# Substitutions in an antibody Fv modelled against SulA

The target was the cell division inhibitor SulA from Atopomonas hussainii.

Target sequence: MQYALSSATPQTHSAQLGLFQADATSAENRLNELSLSGSSSLSLHLLTPMLRELSAEQGDRWLTLIAPPKALNRQWLRQSGVNRERILMLVPKAGQSALQLAEQALRLGHSHTVVSFADLNSQARERLVNAATQGQSQALNVVLR

Starting Fv, numbered sequentially along each chain: VH: QVQLVQSGAEVKKPGSSVKVSCKASGYSIADDIGHWVRQAPGQGLEWMGWILVMFDVIQYNEKFKGRVTITADKSTSTAYMELSSLRSEDTAVYYCARYRRENDYWGQGTTVTVSS VL: DIQMTQSPSSLSASVGDRVTITCKASQNVGRILAWYQQKPGKAPKSLISSANRLQSGVPSRFSGSGSGTDFTLTISSLQPEDFATYFCQQSYKSPYTFGQGTKVEIK

Computed backbone of the complex, before any changes:
Amino acid sequence: MQYALSSATPQTHSAQLGLFQADATSAENRLNELSLSGSSSLSLHLLTPMLRELSAEQGDRWLTLIAPPKALNRQWLRQSGVNRERILMLVPKAGQSALQLAEQALRLGHSHTVVSFADLNSQARERLVNAATQGQSQALNVVLR
Amino acid sequence: QVQLVQSGAEVKKPGSSVKVSCKASGYSIADDIGHWVRQAPGQGLEWMGWILVMFDVIQYNEKFKGRVTITADKSTSTAYMELSSLRSEDTAVYYCARYRRENDYWGQGTTVTVSS
Amino acid sequence: DIQMTQSPSSLSASVGDRVTITCKASQNVGRILAWYQQKPGKAPKSLISSANRLQSGVPSRFSGSGSGTDFTLTISSLQPEDFATYFCQQSYKSPYTFGQGTKVEIK
Repeated sequence: MQYALSSATPQTHSAQLGLFQADATSAENRLNELSLSGSSSLSLHLLTPMLRELSAEQGDRWLTLIAPPKALNRQWLRQSGVNRERILMLVPKAGQSALQLAEQALRLGHSHTVVSFADLNSQARERLVNAATQGQSQALNVVLR
Repeated sequence: QVQLVQSGAEVKKPGSSVKVSCKASGYSIADDIGHWVRQAPGQGLEWMGWILVMFDVIQYNEKFKGRVTITADKSTSTAYMELSSLRSEDTAVYYCARYRRENDYWGQGTTVTVSS
Repeated sequence: DIQMTQSPSSLSASVGDRVTITCKASQNVGRILAWYQQKPGKAPKSLISSANRLQSGVPSRFSGSGSGTDFTLTISSLQPEDFATYFCQQSYKSPYTFGQGTKVEIK
């Protein structure tokens, strides 16, 4: 299984699972992307260190998860050793897309990082970058193949 | 200038309920995290709960389990805290507080006195 | 519950003095620690968030430091308007508990 972490701009460096790498070609790198393939249990295992680090010692703002996969629930978080008190889990209401919810969470600035789980096109990437810039927050999109 | 104006002082009997309002002027409460904090006479501060109005997410201090209800009305920019089954130890000044990224705003406080 | 213990409970100081107040958490709270100032008959006012982030409009003579369980609020040169009670608060884990307060009095 191979991991890829990439910027929302046309930067190319993605080599391994790790916390936010600054992209030298972007003045403002507000979107990171991670692509995971393999079994769902392996994908969740690979996310645990990232979620643990993002949920720990990140000031007074939350780590926010937008429409996470069903297996990534509150029970799983409790058993994985992440700091659940610093995690908000948001699910879109009827008539709302996950992208719209991610934009709202990013724009408000109450989250240091907002994680979404969607296939993004170029328009969606631009919307997430703009919302993250407005809220001085970081967007992370995780694609599960 | 942002101001939070709370409802007036109340004298209540044990077993009754009180509902304190907190009206924001000068901005919408939809973007804020609203907190409720109380202070008994001569005592420190005690956190009661918060509401994130945009997403309707609420967390209560477990100490008040089942007795506290926090709500908000975005159309009137007013938050509410209701405390039921009042006891004498609930005598305190009740504050609303709202946090934005840059700063916090506090109401003037509402004195609730619980006595027979 | 995470208990927050402040030291000292009170102190007397003169204008111009350097004042240091400590706050100890019963468990690791990372850097999710705030400091508040309260004057008699008034609501609290936030001074510092995230252990060391000065809030907007707060004078630079206020500073915060620490992480984990041990935190410090420092007033580098005490001014007349700084005579108040100071509280720390953790918001790492519910319930979000306050310290018992430190009263700073004029000598």

All structures and effects described here were predicted by computation, not measured, and real binding may differ.

## Light Y96->L

Introducing light Y96->L left predicted binding steady. In CDR-L3, the tyrosine had only grazed target R86, and the leucine made no lasting contact. Although the pose shifted, the ring seemed dispensable. The starting design remained the template, the best design so far.

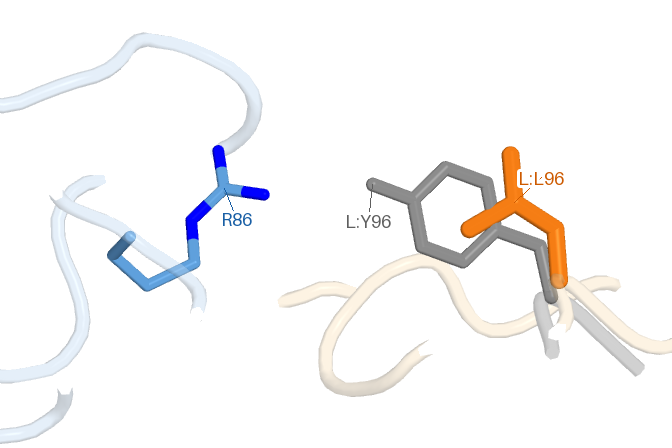
Light Y96->L beside target R86, with the old side chain gray, the new one orange and target residues blue. In every panel, a dashed line is a polar contact in that particular model; the text follows the consensus of the predictions, so the two can differ.

## Light G30->W

Taken on its own, light G30->W appeared neutral for predicted binding. Neither residue at this CDR-L1 position held a contact with the target. The pose moved: light Y92 settled against target R86, light S94 lost its backbone hydrogen bond to target E85, and heavy R101 approached the like charge of target R61. The substitution was dropped.

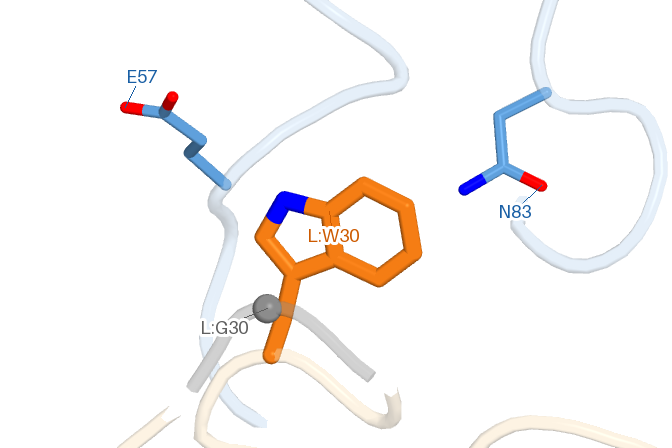
Light G30->W, shown with target E57 and N83.

## Heavy Y99->K

For heavy Y99->K, the predicted call was enhanced binding. The CDR-H3 tyrosine had merely brushed target H110, whereas the lysine formed a salt bridge with target D60. Pairing a flexible cation with this loop carboxylate probably outweighed the loss of a hydrogen bond from light S50 to the D60 backbone. This candidate became the template.

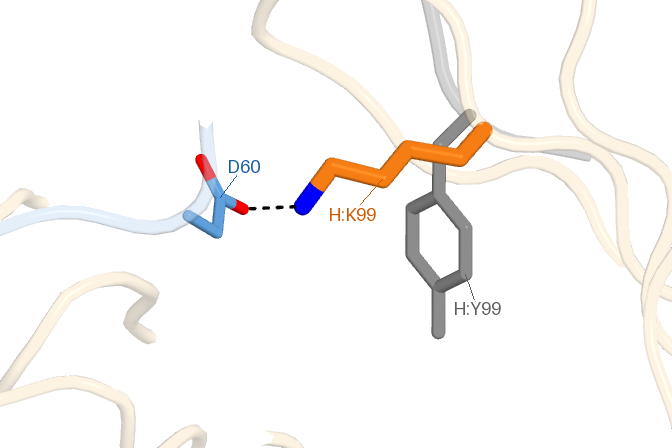
Heavy Y99->K, shown with target D60.

## Light I32->V + light S94->R

After light I32->V + light S94->R, predicted affinity was on a par with the template. In CDR-L1, isoleucine had lain against target G59, D60 and R86, while the shorter valine kept only D60. In CDR-L3, a faint contact with target E85 became a hydrogen bond from the arginine's backbone, which required no positive charge. Loss and gain may have cancelled, and the pair was set aside.

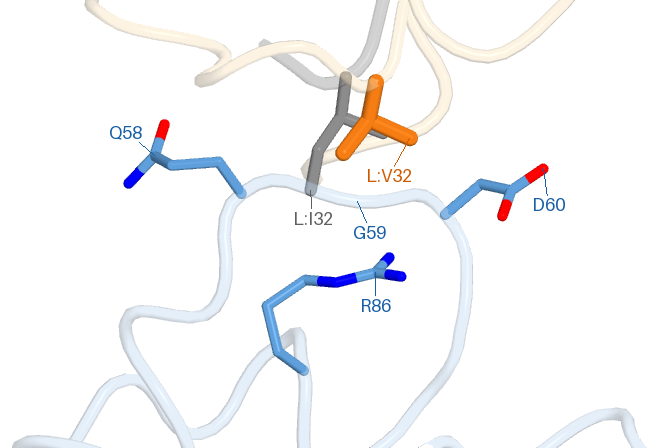
Light I32->V, shown with target Q58, G59, D60 and R86.

## Heavy Q59->R + light S94->P

In the model, heavy Q59->R + light S94->P appeared to be neutral. Both positions, in CDR-H2 and CDR-L3 respectively, only skimmed target E85 before and after. An arginine near that glutamate did not produce a salt bridge, and neither substitution was kept.

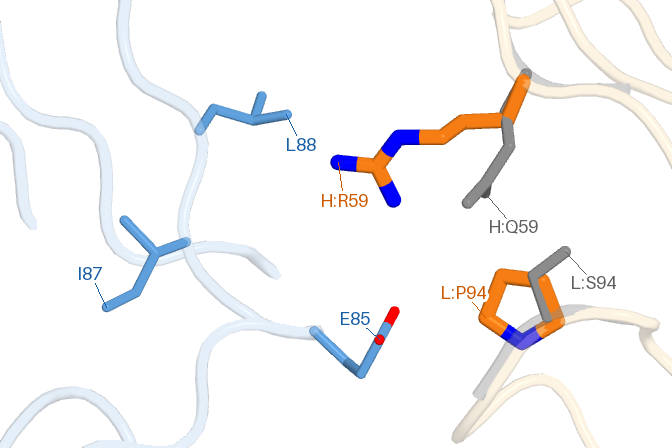
Heavy Q59->R + light S94->P, shown with target E85, I87 and L88.

## Light R31->K

With light R31->K introduced, computed binding held level. The CDR-L1 arginine had rested on target Q58, which the lysine scarcely reached. That contact apparently contributed little, and the template stood.

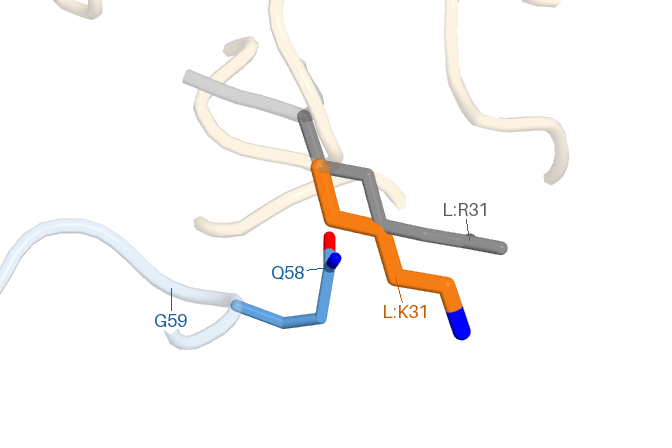
Light R31->K, shown with target Q58 and G59.

## Heavy D104->K + light I32->V

Taken as a pair, heavy D104->K + light I32->V appeared to favor binding in the prediction. Heavy position 104, in CDR-H3, had no stable target contact with either charge. Light V32 retained the packing on target G59 and D60 but gave up R86. Meanwhile, heavy K99 and light S50 each gained a hydrogen bond to the target D60 backbone.

A better seating of that loop may explain the gain, though neither substitution was tested alone. Both passed into the template.

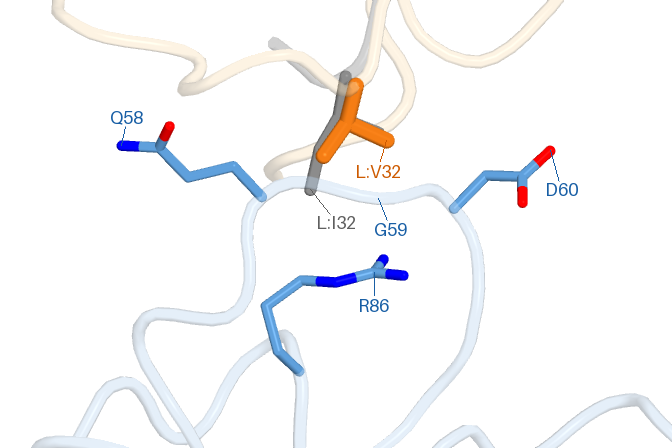
Light I32->V, shown with target Q58, G59, D60 and R86.

## Heavy W50->I

The prediction for heavy W50->I was reduced binding. Like the CDR-H2 tryptophan, isoleucine packed against target W62, a strand residue. Heavy L52 gained contact with target L88, but heavy K99 lost its hydrogen bond to the target D60 backbone. The broad indole probably supported this arrangement better than a small branched side chain, and it was retained.

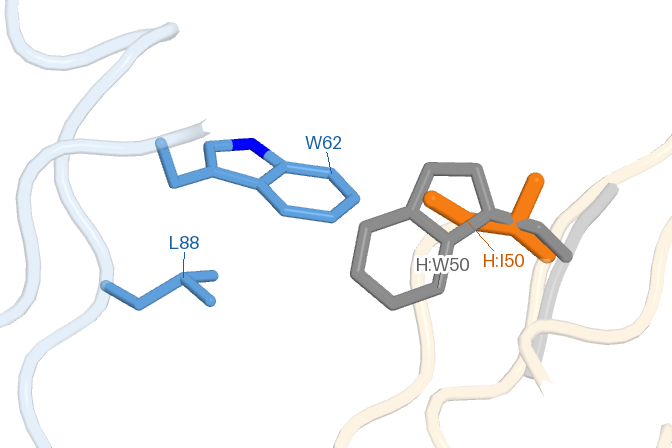
Heavy W50->I, shown with target W62 and L88.

## Light Y92->Q

After light Y92->Q, the binder showed parity with the template in modelled affinity. The CDR-L3 tyrosine had hydrogen-bonded to target N83 and packed against both N83 and R86. Glutamine kept only the R86 contact, suggesting that the N83 interactions were expendable. The template was unchanged.

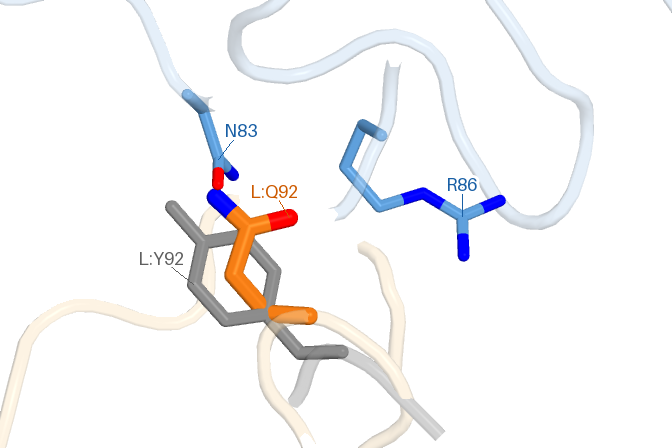
Light Y92->Q, shown with target N83 and R86.

## Heavy K99->Q + light S94->E

By computation, heavy K99->Q + light S94->E appeared to compromise binding. The neutral glutamine lost both the salt bridge and the backbone hydrogen bond to target D60, and light S50 also lost a bond to that residue. The glutamate gave up the serine's backbone hydrogen bond to target E85 and lay near a like charge.

New packing of heavy V57 on target L88 and heavy R101 on target G135 did not compensate. Either substitution could have been responsible, and both were discarded.

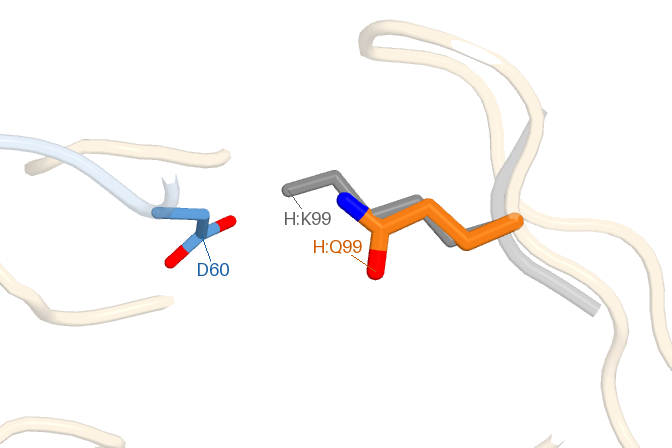
Heavy K99->Q, shown with target D60.

## Light V32->H

Introducing light V32->H loosened predicted binding. Valine had packed on target G59 and D60. Histidine instead lay against Q58 and R86 and hydrogen-bonded to the G59 backbone, while light R31 gained a bond to target Q58.

However, hydrogen bonds disappeared from light S50 to target D60's backbone, heavy R101 to target Q134's backbone, and light Y92 to target N83. The larger, polar ring seemed to win local contacts by disturbing the wider fit, so valine stayed.

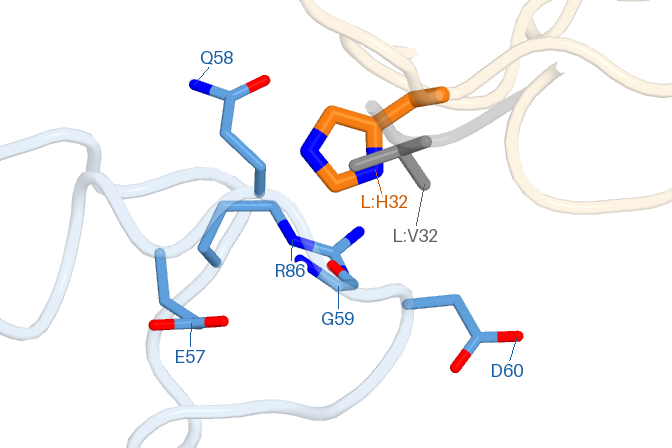
Light V32->H, shown with target E57, Q58, G59, D60 and R86.

## Heavy I33->R + heavy R101->K

Taken together, heavy I33->R + heavy R101->K appeared to disfavor binding in the model. The CDR-H1 isoleucine had packed on target W62 and H110, but arginine kept only W62. In CDR-H3, lysine failed to reproduce the hydrogen bond from R101 to the target Q134 backbone.

Heavy L52 gained contact with W62 and H110, yet heavy K99 and light S50 both released the target D60 backbone. Charge may have suited the aromatic patch poorly, or lysine may have lacked reach. The pair was not adopted.

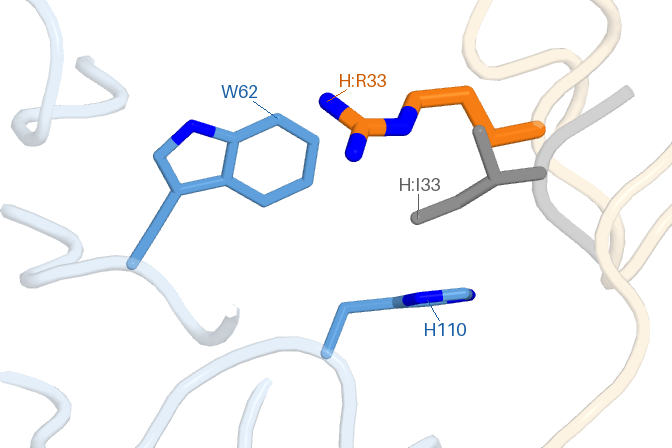
Heavy I33->R, shown with target W62 and H110.

## Heavy R100->L

Heavy R100->L drew a prediction of enhanced binding. At this CDR-H3 position, arginine and leucine alike only grazed target H110, so the contacts did not explain the gain. Removing a charge from a strongly cationic loop was one possible cause. The candidate became the template.

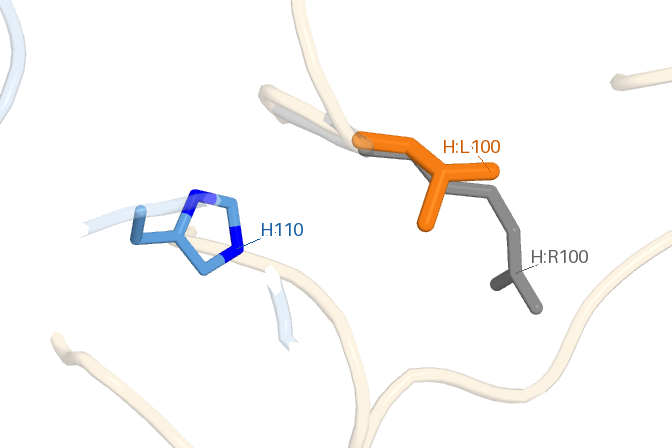
Heavy R100->L, shown with target H110.

## Light R31->L + light Y92->S

After light R31->L + light Y92->S, expected affinity matched the template. Light position 31 stayed peripheral, brushing target E57 and G59 instead of Q58 and G59. Serine lost the tyrosine's packing on target N83 and R86 but still hydrogen-bonded to N83, and heavy Q59 gained a bond to target E85. Both positions again seemed tolerant, and the template was retained.

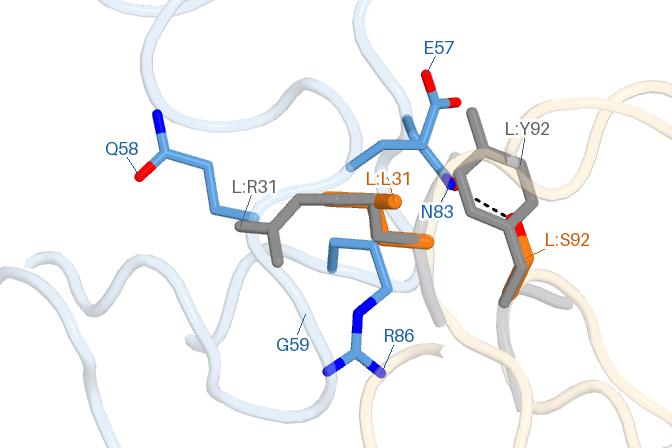
Light R31->L + light Y92->S, shown with target E57, Q58, G59, N83 and R86.

## Heavy V57->F + light K93->H

In the model, heavy V57->F + light K93->H appeared to compromise binding severely. Both rings turned marginal contacts into packing, the CDR-H2 phenylalanine on target L88 and the CDR-L3 histidine on target E85. Light R31 also gained a backbone hydrogen bond with target Q58.

Yet heavy K99 and light S50 lost their bonds to the target D60 backbone, and light Y92 no longer packed on target N83. One or both rings may have wedged the partners out of register. Neither was kept.

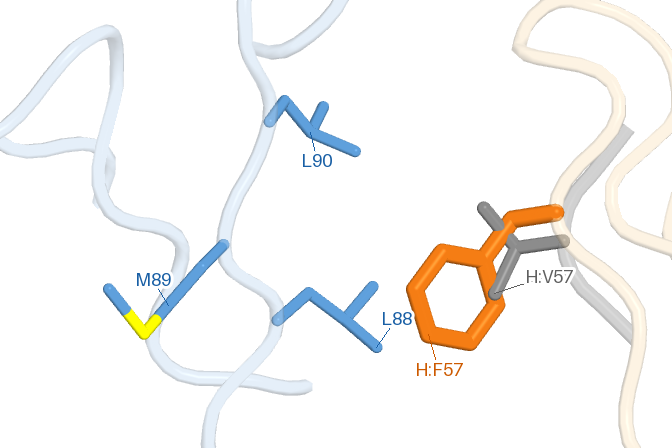
Heavy V57->F, shown with target L88, M89 and L90.

## What SulA wanted from a binder

The best design carried heavy Y99->K + heavy R100->L + heavy D104->K + light I32->V. It was predicted to bind far better than the starting Fv, with a confidently modelled interface.

Final sequence: VH: QVQLVQSGAEVKKPGSSVKVSCKASGYSIADDIGHWVRQAPGQGLEWMGWILVMFDVIQYNEKFKGRVTITADKSTSTAYMELSSLRSEDTAVYYCARKLRENKYWGQGTTVTVSS VL: DIQMTQSPSSLSASVGDRVTITCKASQNVGRVLAWYQQKPGKAPKSLISSANRLQSGVPSRFSGSGSGTDFTLTISSLQPEDFATYFCQQSYKSPYTFGQGTKVEIK

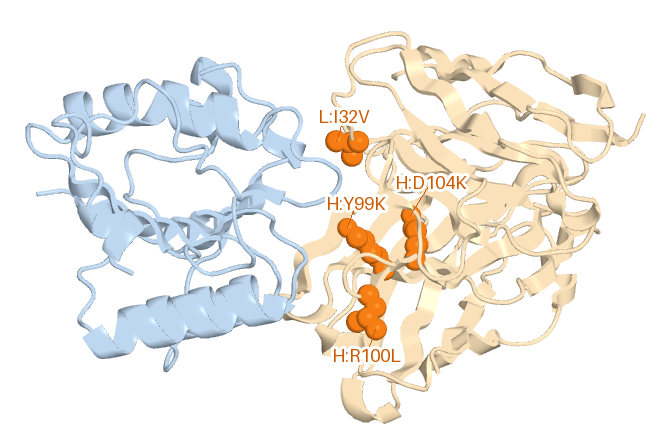
The whole final complex, with the target pale blue, the binder pale orange and side chains that differ from the start as orange spheres.

The predictions favored a firm hold on the target's D60 loop: lysine at heavy 99 for the salt bridge, serine at light 50 for hydrogen bonds, and a compact aliphatic residue at light 32. Every candidate predicted to bind worse had lost hydrogen bonding to the D60 backbone.

They also favored hydrophobic cover for target W62 and H110, supplied by heavy I33, W50 and L52. Heavy F55 lay against target L90, L101, Q104, A105 and L108, with heavy D31 and M54 also on L108, although these three binder positions were never varied. Heavy R101 bonded to the backbone of target R107 and Q134, and leucine was preferred to arginine at heavy 100. CDR-L3 met target N83, E85 and R86 largely through its backbone, which may explain its tolerance of several side-chain changes.

The predictions argued against isoleucine at heavy 50 and histidine at light 32. They also disfavored, though only as pairs, heavy K99->Q + light S94->E, heavy I33->R + heavy R101->K and, most strongly, heavy V57->F + light K93->H. Extra local packing did not pay when the hold on target D60 slipped.